# A minibinder against Bacteroidota dihydrofolate reductase

The target was dihydrofolate reductase from a Bacteroidota bacterium.

Target sequence: MLIIISAIGSNHIIGNGDGLPWHIPSEYDQFLGYVKDQTVLMGRRSYEIFKSDMLPKRMVVVSRSIKTDQASVLPSLPEALAYSKKFPEDVFICGGQSVYEESLQYADYMYLSFIKGEHQGNVFFPEFNKGEWSVELKEEHDEFVFVIYKRK

Starting binder: SIVERLEEILERLHREIRRIQDYLAADADDAGTAAGAARRRAARARLRELYHLHYQVLRAYLRAKEQ

Computed backbone of the complex, before any changes:
């Protein structure tokens, strides 16, 4: 399965340039547990933010410039997806903004955590047409609402 | 049915996850002790394992609903 996973704050904020604008260990632990032993796919900025905390089976980075031995680097999202499909694991798209924007057309599911409260940031989750997605699960947590969207 | 059984498993996992989250959210009487720090680290590690299992059950549940 191809899954977008994201935590989204007020006004669709997902980041502030340096990382997450909030500290919600329960949501972060959920993210880390979900992607464990799976393929994770992200842009360079998200890779730098999350790489040391994750325990994926495989790390795929969309970039034309980064060089690393610690991830498979592909120059575009279509190439990264084609590479990832060679393996049996689910593929989690972990951001950032441009990768989410391009991925919306391909994803089977979205696992979204809507963070409660007011936060400030300058990186945003793309708008999507909720009419194209069915809600498969909605879980209320103290600091966020977790929603699974499935493409109709 | 398999869907109902998977829903029951998800509910049990959610309850256990909630208990650990409540423990971690509480003000710890043992804050600052080595034993307290070790217990909190173990609880966070357990929480990550429960979320991993929850995802595997959730994946099975979503697939079962497709059929």
């Amino acid at each position: 399965m191809l899954i977008i996973i994201s935590a989204i704050g007020s006004n669709h904020i997902i980041g502030n340039g340096d990382g997450l604008p909030w500290h919600i260990p329960s949501e972060y632990d959920q993210f880390l547990g979900y992607v464990k032993d799976q393929t994770v796919l992200m842009g360079r900025r998200s890779y730098e933010i999350f790489k040391s905390d994750m325990l994926p089976k495989r790390m795929v980075v969309v970039s034309r410039s980064i060089k690393t031995d610690q991830a498979s680097v592909l120059p575009s999202l279509p190439e990264a997806l084609a590479y990832s499909k060679k393996f049996p694991e689910d593929v989690f798209i972990c951001g950032g903004q441009s990768v989410y924007e391009e991925s919306l057309q391909y994803a089977d599911y979205m696992y979204l955590s809507f963070i409660k409260g007011e936060h400030q940031g300058n990186v945003f989750f793309p708008e999507f047409n909720k009419g194209e997605w069915s809600v498969e699960l909605k879980e209320e947590h103290d600091e966020f609402v977790f929603v699974i969207y499935k493409r109709k | 049915s398999i869907v109902e059984r998977l829903e029951e498993i998800l509910e049990r996992l959610h309850r256990e996850i909630r208990r650990i989250q409540d423990y971690l959210a509480a003000d710890a009487d043992d804050a600052g002790t080595a034993a307290g720090a070790a217990r909190r680290r173990a609880a966070r590690a357990r929480l990550r394992e429960l979320y991993h299992l929850h995802y595997q059950v959730l994946r099975a549940y979503l697939r079962a609903k497709e059929q």

All structures and binding outcomes here are predictions from a modelled interface, not measurements.

## Along the binder's helices

Round 1 mutated the binder's histidine 14 to glutamate, glutamate 49 to aspartate and leucine 58 to lysine. This form was predicted to grip the target about as tightly as the starting design, which remained the incumbent. In the second helix, Lys58 kept leucine's contact with target Ile148 and added a hydrogen bond to Tyr34 and a salt bridge to Glu139, while Asp49 paired with target Lys36. First-helix Glu14, however, put a like charge near target Glu139, so gains and costs may have cancelled.

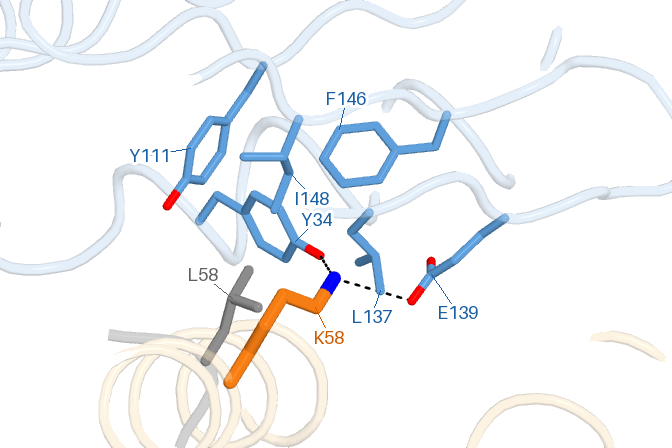
Leucine 58 to lysine near Tyr34, Leu137, Glu139 and Ile148, with the old side chain gray, the new one orange and target residues blue. Each close-up shows one of several predicted models, with close polar atoms joined by dashes; the text follows the consensus of the predictions, so the two can differ.

Round 2 changed arginine 59 to alanine, with little effect on predicted target engagement. Arginine had lain against target Met1 and formed a salt bridge with Asp90; alanine only grazed Met1. That bridge seemed dispensable, perhaps because water competes well for exposed charges.

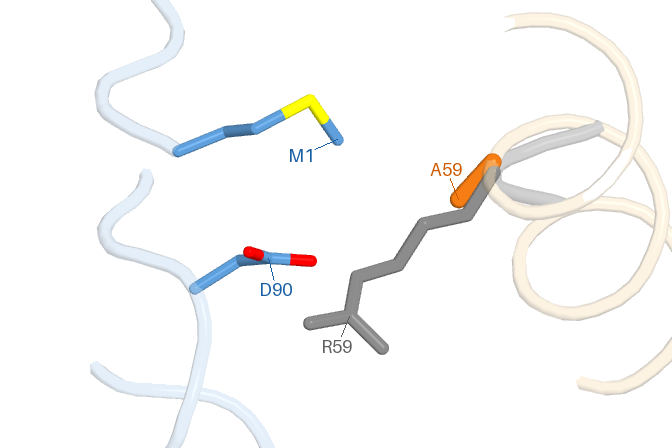
Arginine 59 to alanine, with target Met1 and Asp90.

Round 3, histidine 54 to arginine, was a probable wash in predicted binding. Histidine had hydrogen-bonded to target Tyr34, but arginine could not be placed reliably, leaving its contacts unknown.

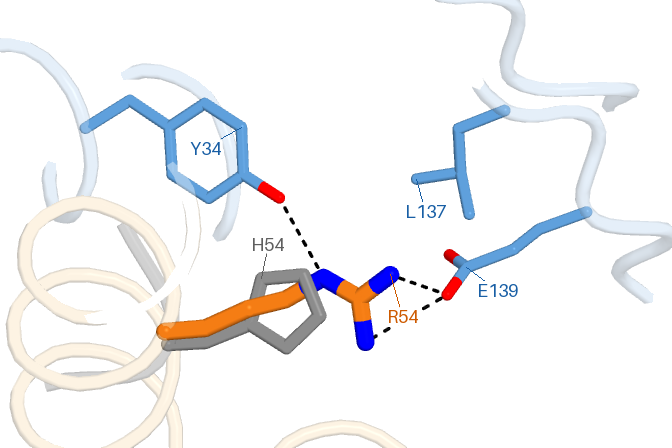
Histidine 54 to arginine, with target Tyr34, Leu137 and Glu139.

In round 4, with leucine 47 to alanine and arginine 59 to isoleucine, the binder appeared in the model to bind about as tightly as the incumbent. Leu47 had rested against target Asp29. Neither replacement had a dependable position, but binding again seemed to tolerate losing the charge at 59.

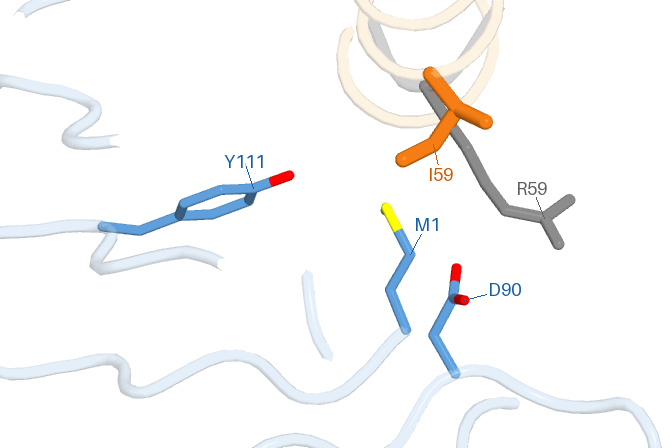
Arginine 59 to isoleucine, with target Met1, Asp90 and Tyr111.

Round 5's arginine 18 to isoleucine form was expected to hold the target just as firmly. This first-helix position traded a salt bridge with target Asp142 for contact with His141, while binder His14 and His54 engaged target Glu139. The exchange was apparently even.

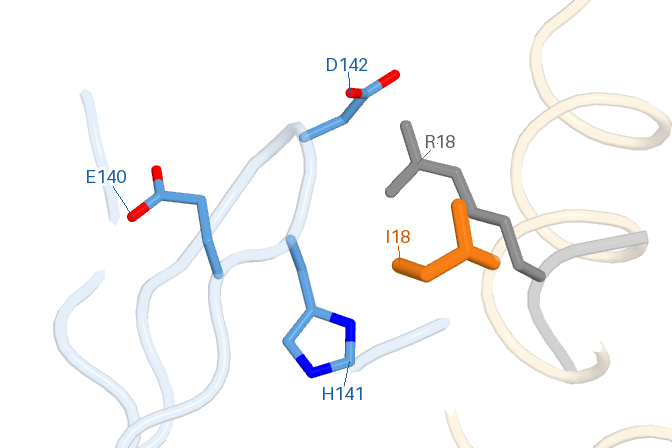
Arginine 18 to isoleucine, with target Glu140, His141 and Asp142.

## The rim near target Lys36 and Ser26

Round 6 changed glutamate 49 to glutamine, and computed engagement was comparable to the incumbent's. Glutamate had only brushed target Lys36, so its charge probably contributed little. Glutamine's position was uncertain.

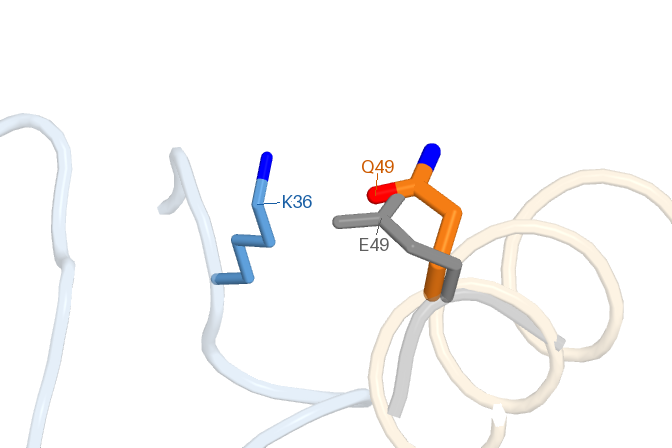
Glutamate 49 to glutamine, with target Lys36.

Round 7, glutamine 21 to tyrosine, came out as a likely draw in predicted affinity. This first-helix glutamine had skimmed target Ser26 and His141, and the model did not settle where the larger ring would lie.

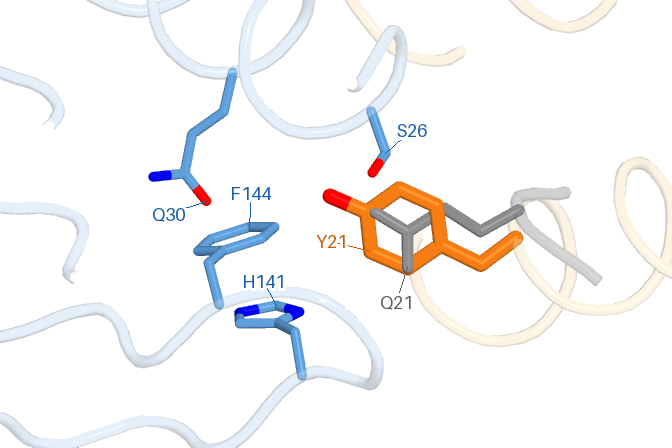
Glutamine 21 to tyrosine, with target Ser26, Gln30, His141 and Phe144.

With glutamate 49 to tryptophan in round 8, predicted binding was essentially unchanged. Tryptophan's placement near target Lys36 was unresolved, but tolerance of such different side chains suggested a peripheral position.

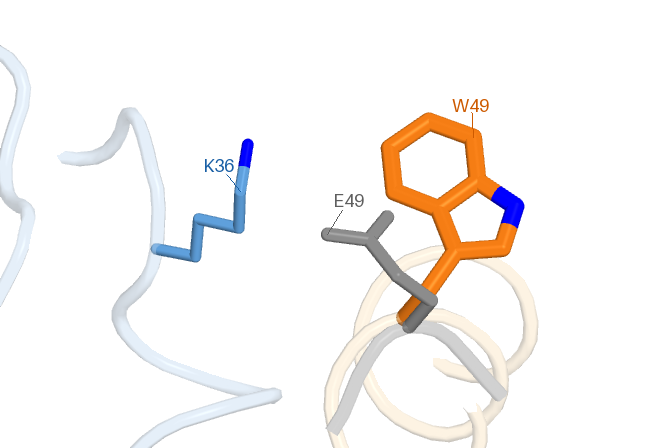
Glutamate 49 to tryptophan, with target Lys36.

Round 9 combined glutamine 21 to histidine, arginine 48 to histidine and leucine 58 to tyrosine. This form was predicted to grip less tightly. Arg48 had formed a salt bridge with target Asp29, and Leu58 had touched target Ile148. Disturbing either could have mattered, but no new side chain was placed reliably and no single mutation could be blamed. The starting design remained the incumbent.

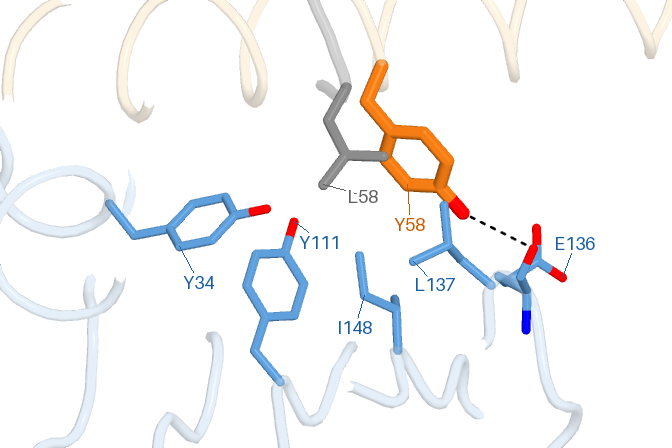
Leucine 58 to tyrosine, with target Tyr34, Tyr111, Glu136, Leu137 and Ile148.

## The binder's C-terminal end and the target's strands

Round 10 changed glutamate 66 to leucine, leaving modelled engagement level with the incumbent's. Leucine, whose position was unclear, could not keep glutamate's salt bridge with target Lys150, so that pairing seemed inessential.

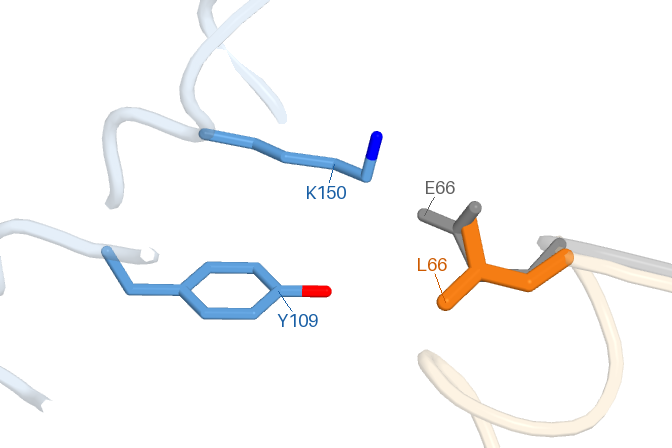
Glutamate 66 to leucine, with target Tyr109 and Lys150.

Round 11 paired tyrosine 55 to phenylalanine with arginine 59 to lysine, a probable improvement in predicted binding and the new incumbent. The ring at 55 stayed against target Ile3, Tyr34, Phe92 and Tyr111, exchanging its hydrogen bond to Asp90 for simple contact. Lys59 preserved the salt bridge to target Asp90. Burying a hydroxyl costs it its water partners, so phenylalanine may have suited this hydrophobic patch better, though neither mutation was tested alone.

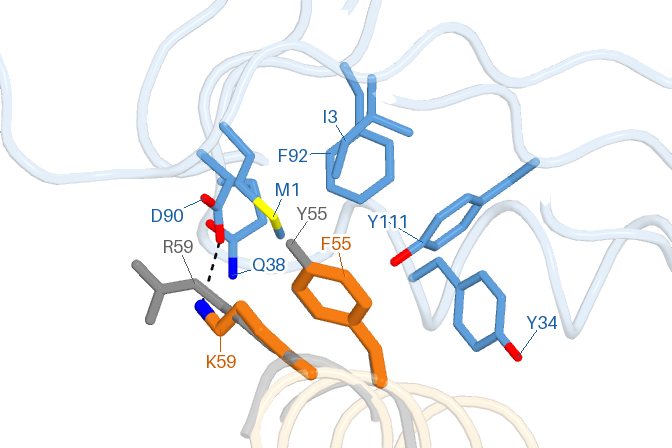
Tyrosine 55 to phenylalanine and arginine 59 to lysine, with target Met1, Ile3, Tyr34, Asp90, Phe92 and Tyr111.

With glutamate 66 to arginine in round 12, the binder was computed to bind more tightly, and the mutation was kept. Like glutamate in the incumbent, arginine hydrogen-bonded to target Tyr109. It switched salt-bridge partners from target Lys150 to Glu136 while still lying against Lys150, and this broader contact may explain the gain.

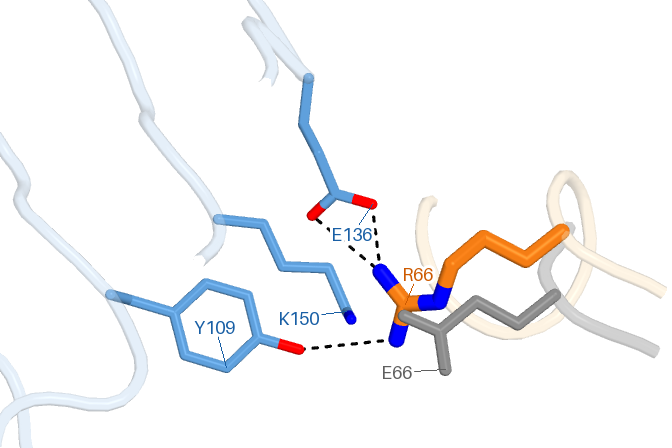
Glutamate 66 to arginine, with target Tyr109, Glu136 and Lys150.

## The flank by target Ser26 and Glu139

Round 13's glutamine 21 to asparagine form had a weaker predicted grip and was dropped. Both amides made only glancing contact with target Ser26, so the contacts did not explain the loss.

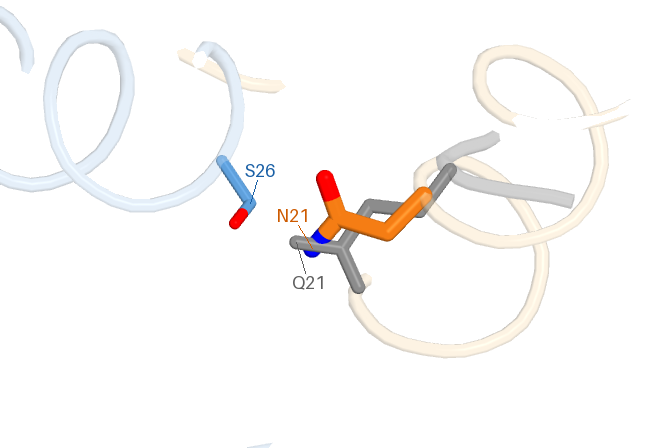
Glutamine 21 to asparagine, with target Ser26.

Round 14 changed histidine 54 to lysine, which improved predicted engagement and was carried forward. A salt bridge to target Glu139 replaced the hydrogen bond to Tyr34, and binder Phe55 gained contact with target Gln38. The bridge plausibly helped, but arginine had brought no gain here on the starting design, so lysine's shape or the intervening mutations may also have mattered.

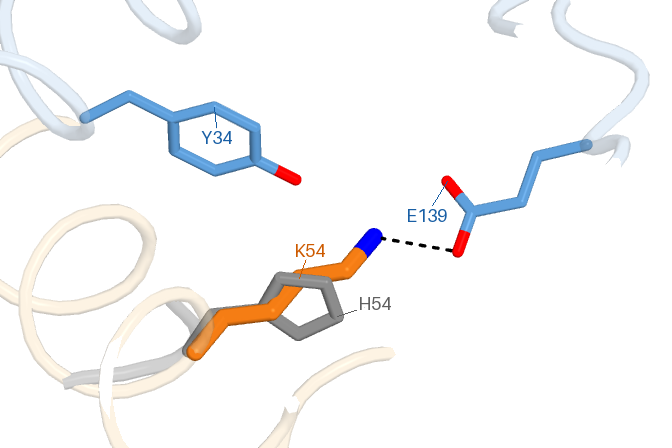
Histidine 54 to lysine, with target Tyr34 and Glu139.

## The binding face of the second helix

Round 15, phenylalanine 55 to threonine, was a large predicted impairment and was discarded. Phenylalanine had spanned target Met1, Ile3, Tyr34, Gln38, Asp90, Phe92 and Tyr111; threonine reached only Tyr34. Binder Tyr51 also lost contact with target Tyr34, binder Leu58 left target Ile148, and binder Arg66 sat near the like charge of target Lys150. The ring evidently both filled the patch and supported its neighbours.

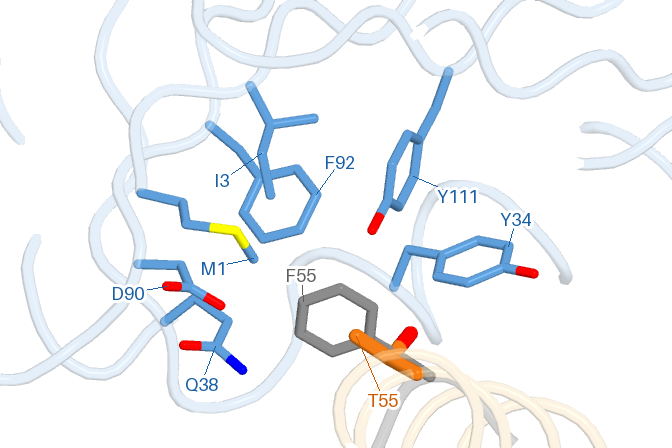
Phenylalanine 55 to threonine, with target Ile3, Tyr34, Phe92 and Tyr111 among the surrounding residues.

With leucine 62 to valine in round 16, the binder was expected to bind less tightly, so leucine stayed. Valine touched target Tyr109 instead of Glu136. Being shorter and branched near the backbone, it may have covered the surface poorly and suited the helix less.

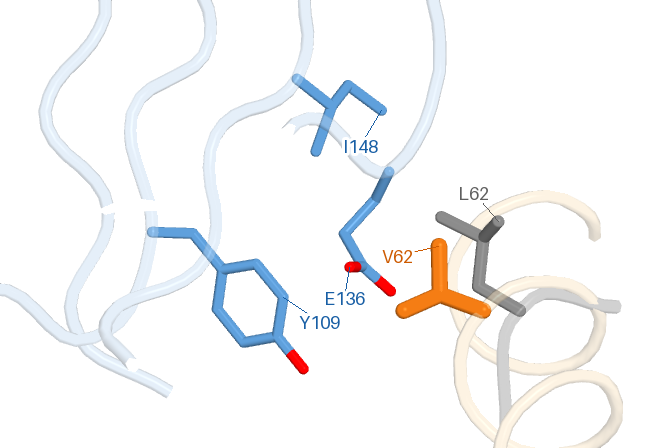
Leucine 62 to valine, with target Tyr109, Glu136 and Ile148.

Round 17 combined histidine 52 to alanine, leucine 62 to phenylalanine and arginine 66 back to glutamate. This form gripped more tightly in the prediction and became the incumbent. Ala52 lost histidine's hydrogen bond to the target's Lys36 backbone but still touched that residue and kept a backbone hydrogen bond with Gly33. Phe62 covered target Ile148 as well as Glu136, while binder Leu58 shifted from target Ile148 to Tyr34. Glu66 gave up target Tyr109 and Glu136 and restored the Lys150 salt bridge. Fuller hydrophobic coverage was a plausible cause, but the credit could not be divided.

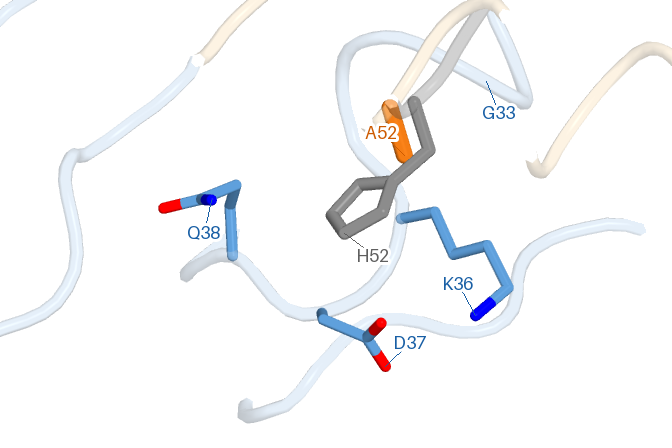
Histidine 52 to alanine, with target Gly33, Lys36, Asp37 and Gln38.

Round 18 changed arginine 48 to lysine and alanine 52 to lysine; predicted engagement was comparable, and the incumbent stood. Lys48 still touched target Leu32 and Gly33 but lost the Asp29 salt bridge. Lys52 paired with target Asp37 while approaching positively charged Lys36, which now paired with binder Glu49. These charge effects may have balanced.

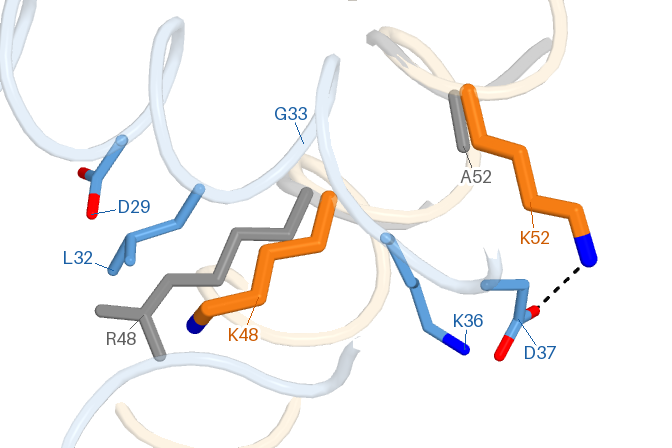
Arginine 48 to lysine and alanine 52 to lysine, with target Asp29, Leu32, Gly33, Lys36 and Asp37.

## What the target wants

The best design came from round 17 and was predicted to bind far better than the start, with a confidently modelled interface. It carried the new residues Ala52, Lys54, Phe55, Lys59 and Phe62.

Final binder: SIVERLEEILERLHREIRRIQDYLAADADDAGTAAGAARRRAARARLRELYALKFQVLKAYFRAKEQ

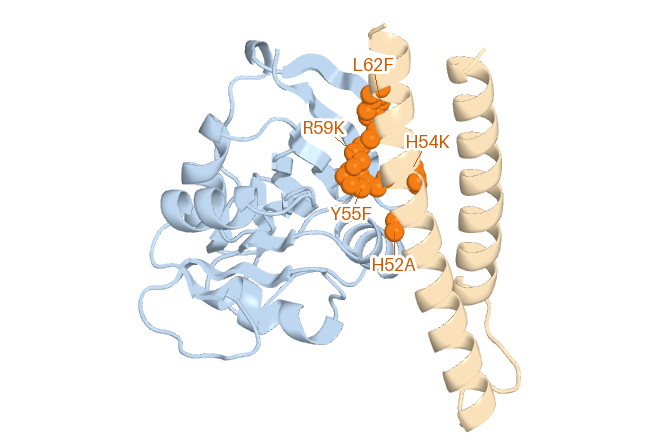
The final complex, with the target pale blue, the binder pale orange and side chains differing from the start as orange spheres.

The predictions favor an interface carried by the binder's second helix. Above all, position 55 needs an aromatic ring against target Ile3, Tyr34, Phe92 and Tyr111. Around it, the best design placed Tyr51 along the target helix at Gly33, Leu58 against target Tyr34 and Leu137, and a large hydrophobic side chain at 62 over target Ile148. Alanine sufficed at 52.

Among charges, the predictions favor lysine at 54, facing target Glu139. Binder Arg48, Lys59 and Glu66 complemented target Asp29, Asp90 and Lys150, but each pairing could be lost in some variant without evident cost, and position 66 also worked with arginine. Position 49 was permissive. The predictions argue against a small side chain at 55 most strongly, and also against valine at 62, asparagine at 21, and the combination of His21, His48 and Tyr58.